A histidine, set between a glycine and an alanine with an arginine a little further on, marks a loop of the target, the UPF0235 protein GYA65_16425 from Actinomycetota.

The target sequence is: MVRPHPNGAILAVRAVPGASAAKVVGLHGDELRIRVCSPPVDGRANEEIVKVLAAALGLRNRDVQLGSGHASRSKLLVVALPPAELLSRLQPWIGPERAPDR

The starting design is a helical minibinder of 84 residues: ESELERKAKEIVRIINEVMMESDPEDSEEEFRRKLAKKLEKRGLPGQLAEDVMRIGNQAASEEEFIVMLMKLIKEFEEKEKKNQ

Here is the predicted structure of the unmutated complex.
């Protein structure tokens, strides 16, 4: 889900289309699910993901960039935070470091 | 504008339809099968599905994706001409 990157961290996300409003849903498998209004291959969907994720993390939009997966449900984002800080800020959607049955 | 660009844009529309119709829980293989089926239904080679998905994972922009799709279609059509 989260990996190191020279400019911060890589965050793996899954885009789920058809929502009335974009929102961070939560962790599912090794991907953070983000609902979007536009189809995942549309540049607007990527903008929606950047905007909703930046807001959720307390970052500026320029601090979140699409790294790959423009026309994919699975996308990699480059986030301008160290991996540990990124995980810390994601806790409302993923909970404490995952342990089964907690 | 070009015939290749028109076909690439049609593939974009088809991918969008499959993504809207698919279950978020679908595996990559299940998604590939649905994409291949929709491509064939629209008169395109279903066997492109795997390459289309690979290109979609690689591209960082819509412009890059369209260019990569046009190249894929051109290479496929040239291959088909040689096999005739």
């Amino acid at each position: 889900m989260v990996r190191p990157h020279p400019n911060g961290a890589i965050l793996a996300v899954r885009a789920v289309p058809g929502a009335s409003a974009a929102k961070v849903v939560g962790l599912h498998g090794d991907e953070l699910r983000i609902r979007v209004c536009s189809p995942p291959v549309d540049g607007r969907a990527n903008e929606e993901i950047v905007k909703v994720l930046a807001a959720a993390l307390g970052l500026r939009n320029r601090d979140v960039q699409l790294g790959s997966g423009h026309a994919s449900r699975s996308k990699l984002l480059v986030v301008a935070l160290p991996p540990a800080e990124l995980l810390s800020r994601l806790q409302p959607w993923i909970g404490p470091e995952r342990a089964p049955d907690r | 504008e070009s015939e290749l660009e028109r076909k690439a844009k049609e593939i974009v529309r088809i991918i969008n339809e499959v993504m809207m119709e698919s279950d978020p829980e679908d595996s990559e293989e299940e998604f590939r099968r649905k994409l291949a089926k929709k491509l064939e239904k629209r008169g395109l080679p279903g066997q492109l599905a795997e390459d289309v998905m690979r290109i979609g994972n690689q591209a960082a922009s819509e412009e890059e994706f369209i260019v990569m799709l046009m190249k894929l279609i051109k290479e496929f059509e040239e291959k088909e001409k040689k096999n005739q």

All structures and binding outcomes here are computed, not measured. Each design adds substitutions to the running best, initially the starting binder, and is compared with it. Residues belong to the binder unless identified as the target's.

The Pro24Arg variant of the binder is predicted to lose affinity. A rigid loop proline gives way to a flexible, positively charged side chain. Neither this design nor the start can be placed reliably on the target, so contacts cannot explain the loss.

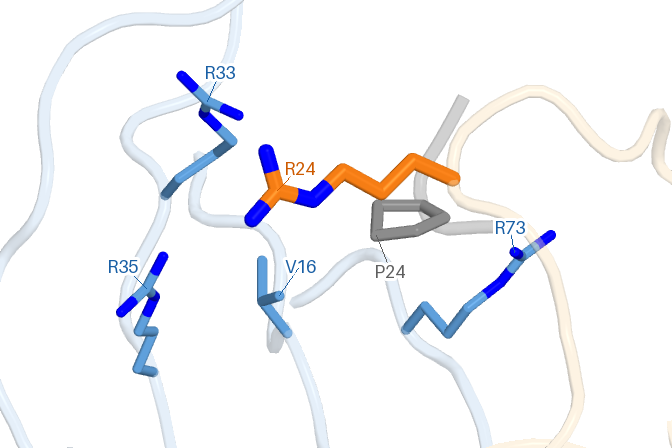
Pro24Arg, with the old side chain in gray, the new one in orange, and target Val16, Arg33, Arg35 and Arg73 in blue. In every panel, a dashed line is a polar contact in that particular model; only those that persist from model to model count as bonds in the text.

The Met20Trp/Gly56Gln/Asn57Glu variant is expected to bind less strongly. It adds bulk in helices 1 and 3 and a negative charge in helix 3. Its placement remains uncertain, and no single substitution can be blamed.

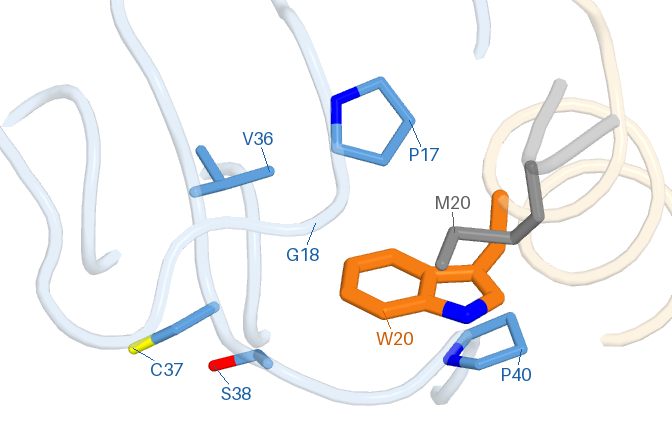
Met20Trp with target Pro17, Val36, Cys37, Ser38 and Pro40.

Predicted affinity for the Asn57Asp variant stays about the same. Exchanging an amide for a similarly sized carboxylate in helix 3 yields no defined binding mode, and the substitution is not kept.

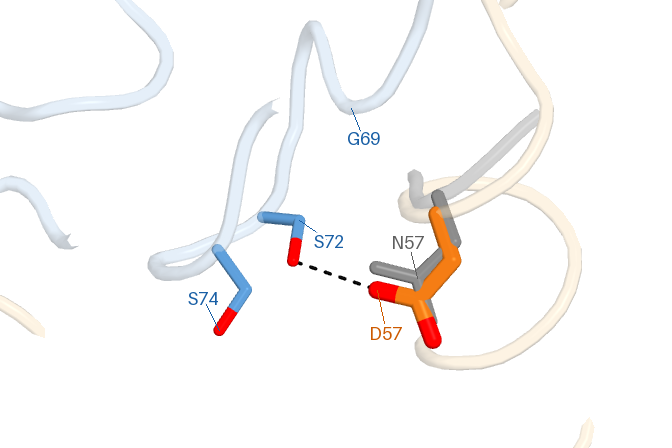
Asn57Asp with target Gly69, Ser72 and Ser74.

Met19Val/Pro24Ile/Glu62Ser is expected to weaken the complex with the target. It shortens a hydrophobic side chain in helix 1, replaces the loop proline and removes a charge from helix 4. There are again no dependable contacts to interpret.

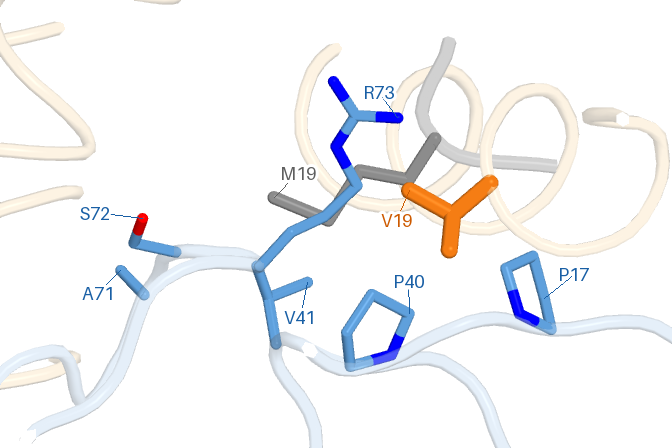
Met19Val with target Pro17, Pro40, Val41 and Ala71 to Arg73.

What Met19Leu/Ala59Asn/Ala60Gln does is reduce predicted binding. A branched side chain enters helix 1, and two alanines in the loop after helix 3 become larger and polar. With the complex still poorly defined, the cause is unclear.

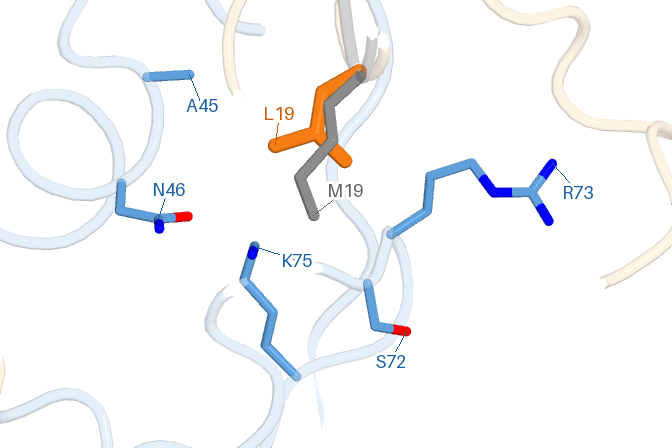
Met19Leu, with the old binder laid onto the new pose, beside target Ala45, Asn46, Ser72, Arg73 and Lys75.

The Glu28Ser/Gly56Ile/Gln58Leu variant is modelled as a weaker binder than the running best. Helix 2 loses an acid, while the helix 3 glycine and a nearby glutamine become bulky and hydrophobic. No trustworthy interface emerges to account for this, and the start remains the running best.

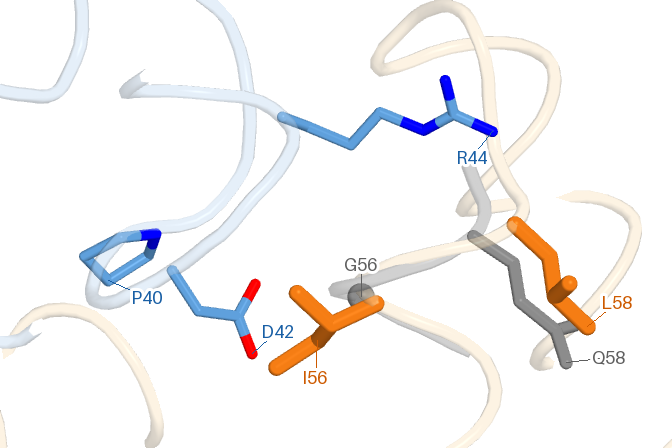
Gly56Ile and Gln58Leu, with the old binder laid onto the new pose, beside target Pro40, Asp42 and Arg44.

The Phe31Tyr variant gains a great deal of predicted affinity and becomes the running best. The binder now takes up a well-defined position. Tyr31, in helix 2, lies against target Arg73 and hydrogen-bonds to the backbone of target Ala71. Since the only addition is a hydroxyl group, a likely explanation is that this directional bond helps fix the binder on the target loop, while the ring offers a flat surface to the arginine.

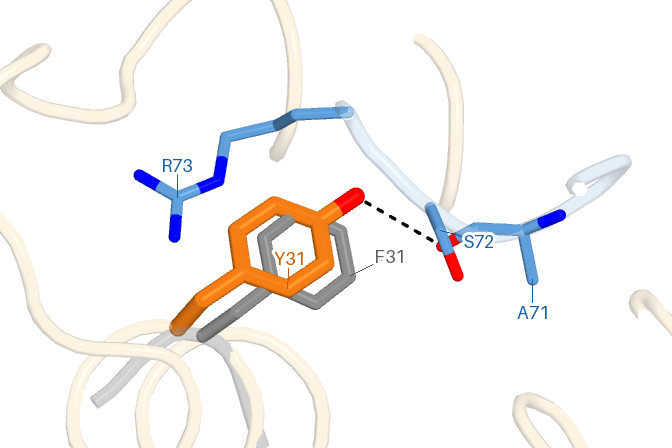
Phe31Tyr, with the old binder laid onto the new pose, beside target Ala71, Ser72 and Arg73.

The Asn57Asp variant, now built with Tyr31, is predicted to bind about as strongly as the running best. Aspartate preserves the hydrogen bond to the backbone of target Gly69, although the bond from its own backbone to target Ser68 disappears. The position seems to tolerate either side chain, and Asn57 stays.

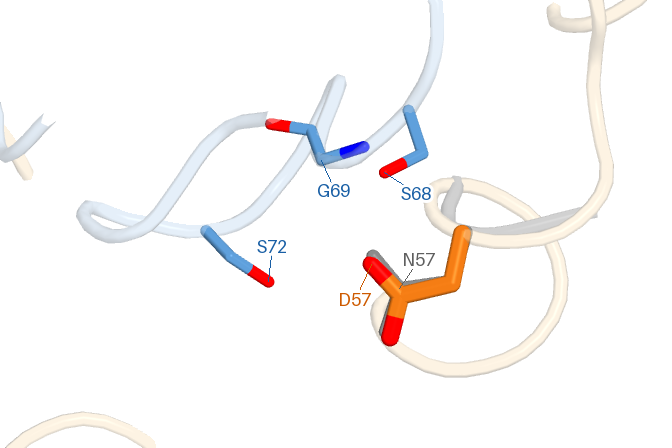
Asn57Asp with target Ser68, Gly69 and Ser72.

Predicted affinity for the Glu17Asp/Glu21Phe/Leu39Met variant is essentially unchanged. None of the original residues touches the target consistently. Asp17 and Phe21, in helix 1, both reach target Pro40, while Met39 in helix 2 stays out of contact. Elsewhere, Asn16 loses its hydrogen bond to the backbone of target Gly43. The gains and the loss may cancel, and the design is set aside.

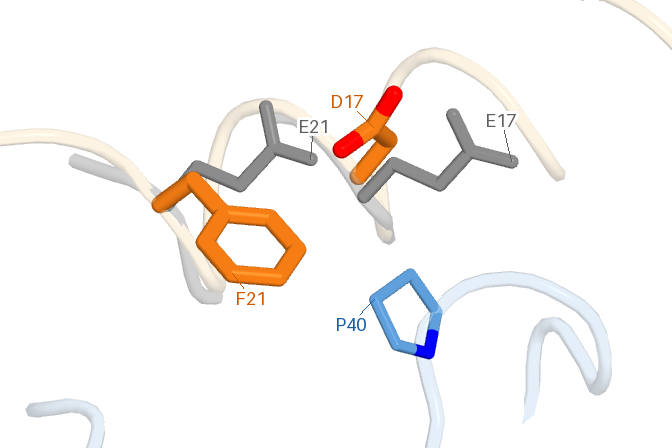
Glu17Asp and Glu21Phe with target Pro40.

Asp26Ser/Val52Ile/Phe65Leu is expected to weaken the complex. Loop residue Ser26 keeps the backbone hydrogen bond to target Arg73 and adds one from its side chain. Ile52, in helix 3, loses valine's glancing contact with target Ala71. In helix 4, Leu65 meets target His70 and Ala71, where phenylalanine meets only the histidine.

The binder also shifts. Asn16 leaves target Gly43 for target Val41, Met19 reaches target Ala71 and Ser72, and Met20 comes away from target Val36. This rearrangement may cost more than the new contacts return.

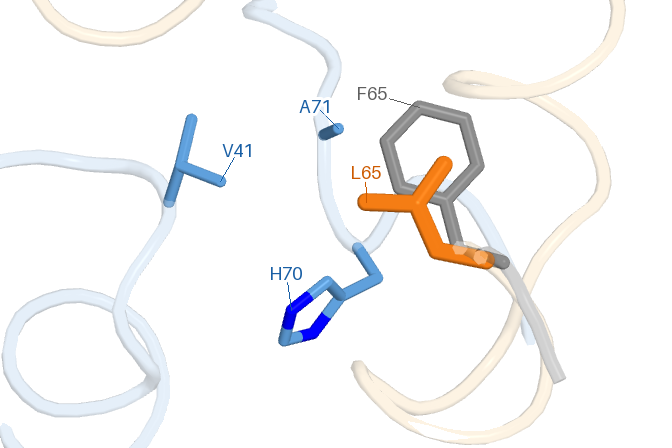
Phe65Leu, with the old binder laid onto the new pose, beside target Val41, His70 and Ala71.

What Asp23Glu does is leave computed binding much as it was. Either acid at this loop position hydrogen-bonds to target Arg73 through its backbone, which probably explains why a longer side chain matters little. Asp23 is retained.

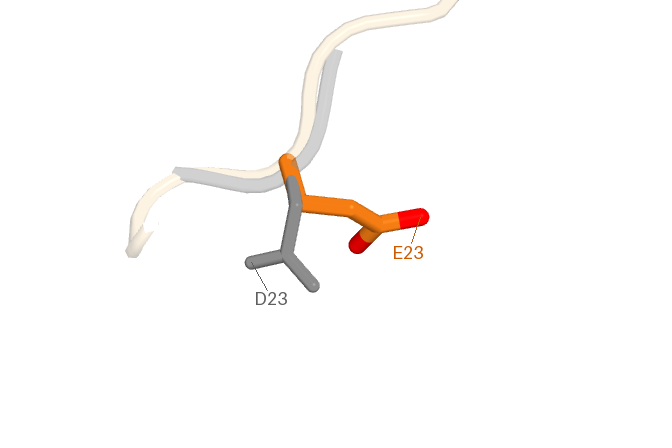
Asp23Glu, with no target residue near enough to be drawn.

The Ile15Thr/Glu21Phe/Pro24Arg variant is predicted to be a far stronger binder than the running best, and all three substitutions are carried forward. Thr15, in helix 1, rests on target Ala71 as isoleucine does, and Phe21 makes no persistent contact. Whereas Pro24 only grazes target Arg14 and Arg73, Arg24 lies against target Pro17, Asp101 and Arg102, hydrogen-bonds to their backbones and forms a salt bridge with that aspartate.

Asn16 moves its hydrogen bond from the backbone of target Gly43 to that of target Asn46, and Met19 meets target Ala15. Tyr31 loses its bond to target Ala71, so that bond appears dispensable here. The reach of Arg24 is a plausible contributor, but this design does not isolate it. Since Pro24Arg alone is unfavorable in the starting binder, any benefit presumably depends on Tyr31 or the accompanying substitutions.

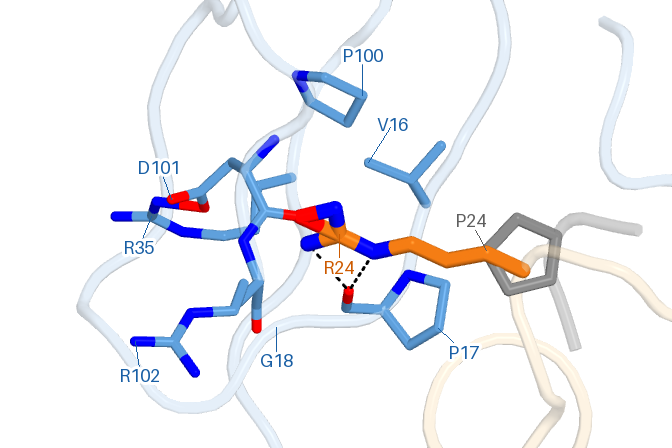
Pro24Arg with target Val16 to Gly18, Arg35 and Pro100 to Arg102.

The Thr15Ser/Glu17Asp/Lys82Leu variant gains predicted affinity and becomes the running best. Ser15 maintains the contact with target Ala71, Asp17 brushes target Pro40 as well as Gly43, and position 82 in helix 4 has no lasting contact before or after. The backbone of Ala59 gains a hydrogen bond to target His70. A subtle improvement in seating may be responsible, though it cannot be assigned to one substitution.

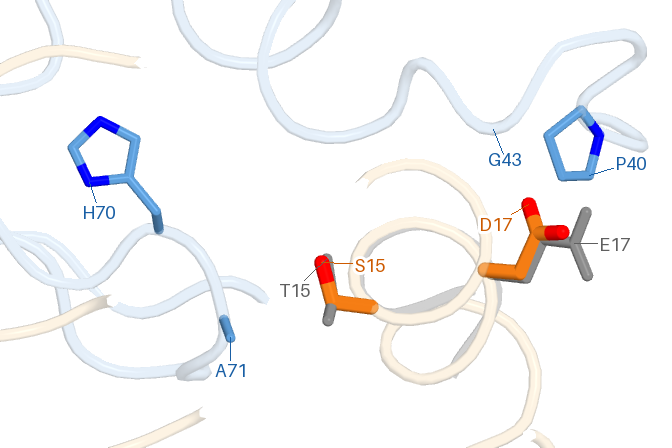
Thr15Ser and Glu17Asp with target Pro40, Gly43, His70 and Ala71.

The Ser15Phe/Asn16Gln/Glu62Tyr variant is expected to bind far less strongly, and it no longer has a reliable placement. In the running best, Ser15 sits against target Ala71, Asn16 hydrogen-bonds to the backbones of target Ala45 and Asn46, and the Glu62 backbone bonds to target His70. A ring at position 15 could crowd the target loop, and a longer amide at 16 could miss its partners, but these effects are not separable.

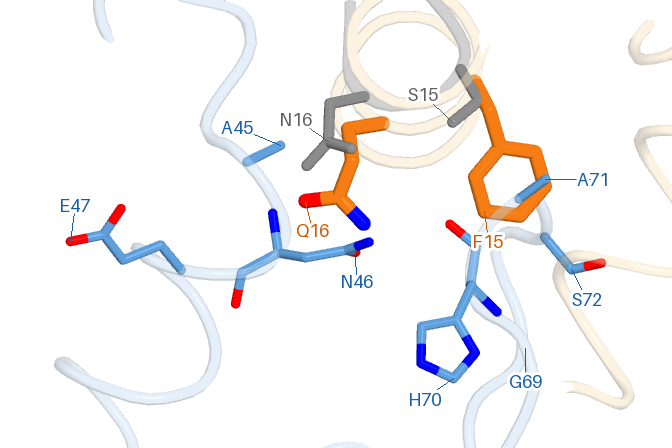
Asn16Gln and Ser15Phe, with the variant laid onto the earlier pose, beside target Ala45 to Glu47 and Gly69 to Ser72.

Predicted affinity for the Arg13Tyr/Asp26Glu/Ala60Leu variant goes down sharply. In helix 1, Arg13 lightly touches target Asp42 and Gly43, whereas Tyr13 presses against the aspartate. Glu26 retains the backbone bond to target Arg73, and Leu60, like alanine, only skims target Leu66, Gly67 and His70. Asn57 trades a hydrogen bond with target Ser68 for one with target Gly69. Removing a positive charge near target Asp42 may hurt, but these modest changes do not explain so large a drop.

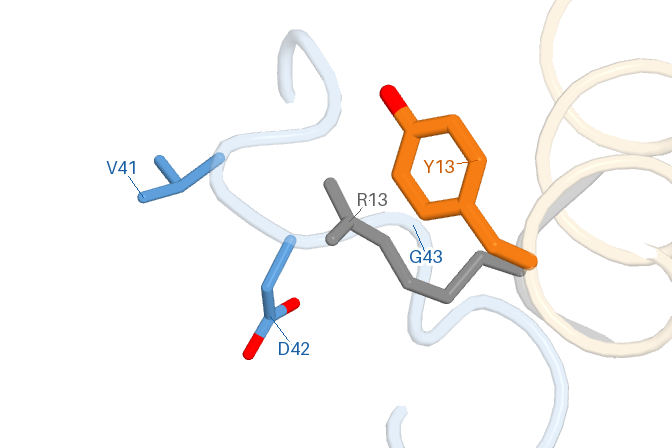
Arg13Tyr with target Val41, Asp42 and Gly43.

Glu10Arg/Arg13Lys/Asn16His is expected to weaken the complex greatly. Within helix 1, position 10 stays out of contact and Lys13 loses the arginine's marginal contacts. His16 keeps the bond to the backbone of target Ala45, but touches target Arg44 instead of Gly43 and bonds to the side chain of target Asn46 instead of its backbone. Met53, Asn57 and Phe65 gain contacts with target Ser72, Gly69 and Ala71, respectively. These may be outweighed by a poorer fit at position 16, or by added positive charge near an arginine-rich site.

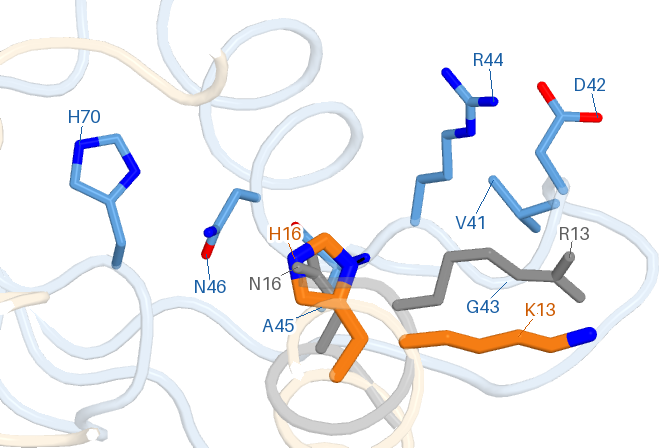
Asn16His and Arg13Lys with target Val41 to Asn46 and His70.

What Met19Tyr/Asp26Gln/Val52Phe does is reduce predicted binding severely, leaving the binder's position uncertain. Beforehand, Met19 lies against target Ala45 and Lys75, the Asp26 backbone bonds to target Arg73, and Val52 just reaches target Ala71. Rigid aromatic rings may not fit where flexible methionine and small valine do, and glutamine removes a negative charge near the target arginine. Which of these matters most is unresolved.

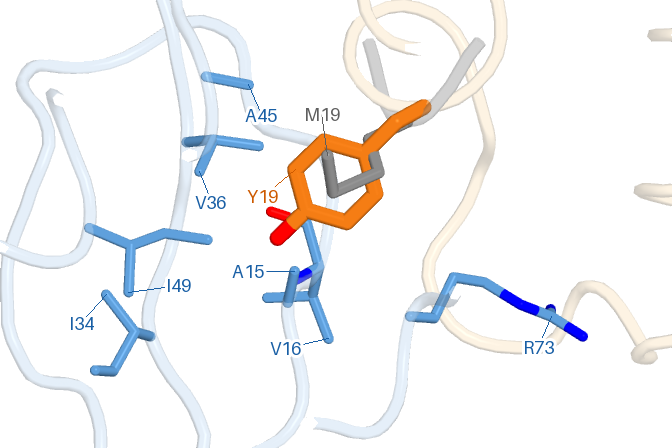
Met19Tyr, with the variant laid onto the earlier pose, beside target Ala15, Val16, Ile34, Val36, Ala45, Ile49 and Arg73.

The best design overall is Ile15Ser/Glu17Asp/Glu21Phe/Pro24Arg/Phe31Tyr/Lys82Leu, which is predicted to bind far better than the start and has a confidently modelled interface.

Its sequence is: ESELERKAKEIVRISNDVMMFSDREDSEEEYRRKLAKKLEKRGLPGQLAEDVMRIGNQAASEEEFIVMLMKLIKEFEEKEKLNQ

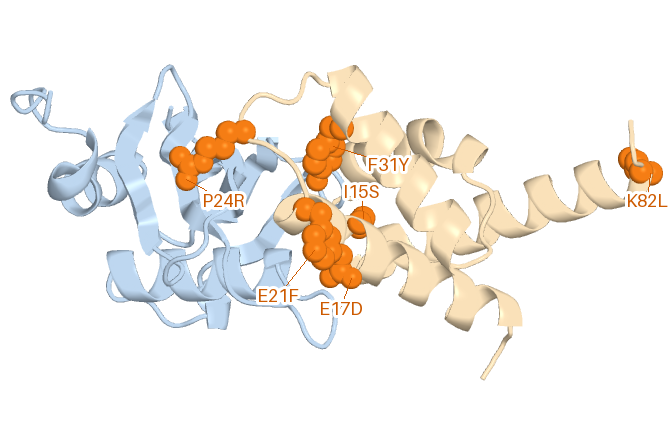
The whole final complex, with the target in pale blue, the binder in pale orange and the side chains that differ from the start as orange spheres.

The predictions favor a binder that holds the target loop from Gly69 to Arg73. Tyrosine at position 31, lying against target Arg73, is the only gain traced to a single substitution. The same arginine bonds to the backbones of Asp26 and Ser27, and the acidic Glu28 forms salt bridges with it and with target Arg14. Target His70 is held by the ring of Phe65 and the backbones of Gly56, Ala59 and Glu62, while Asn57 bonds to target Ser68 and Ser72. Much of this recognition uses the binder's main chain, which suggests keeping position 56 small.

Along helix 1, the favored pattern is a small residue at 15 against target Ala71, asparagine at 16 for the backbone of target Ala45 and Asn46, and flexible hydrophobic methionines at 19 and 20, the latter covering target Val36 to Ser38. Arginine suits position 24 in this setting, where it engages target Val16 and Pro17. In the final model, however, it lacks the salt bridge to target Asp101 and sits near the like charge of target Arg33.

The conservative substitutions Asp23Glu and Asn57Asp are tolerated without predicted benefit. The predictions disfavor designs with aromatic residues at 13, 15, 19, 20 or 52, or with replacements for Arg13, Asn16, Asp26 or Gly56, although each of these is seen only alongside other substitutions. Extra contacts alone do not raise predicted affinity, and preserving the binder's seating on the target loops appears to matter more.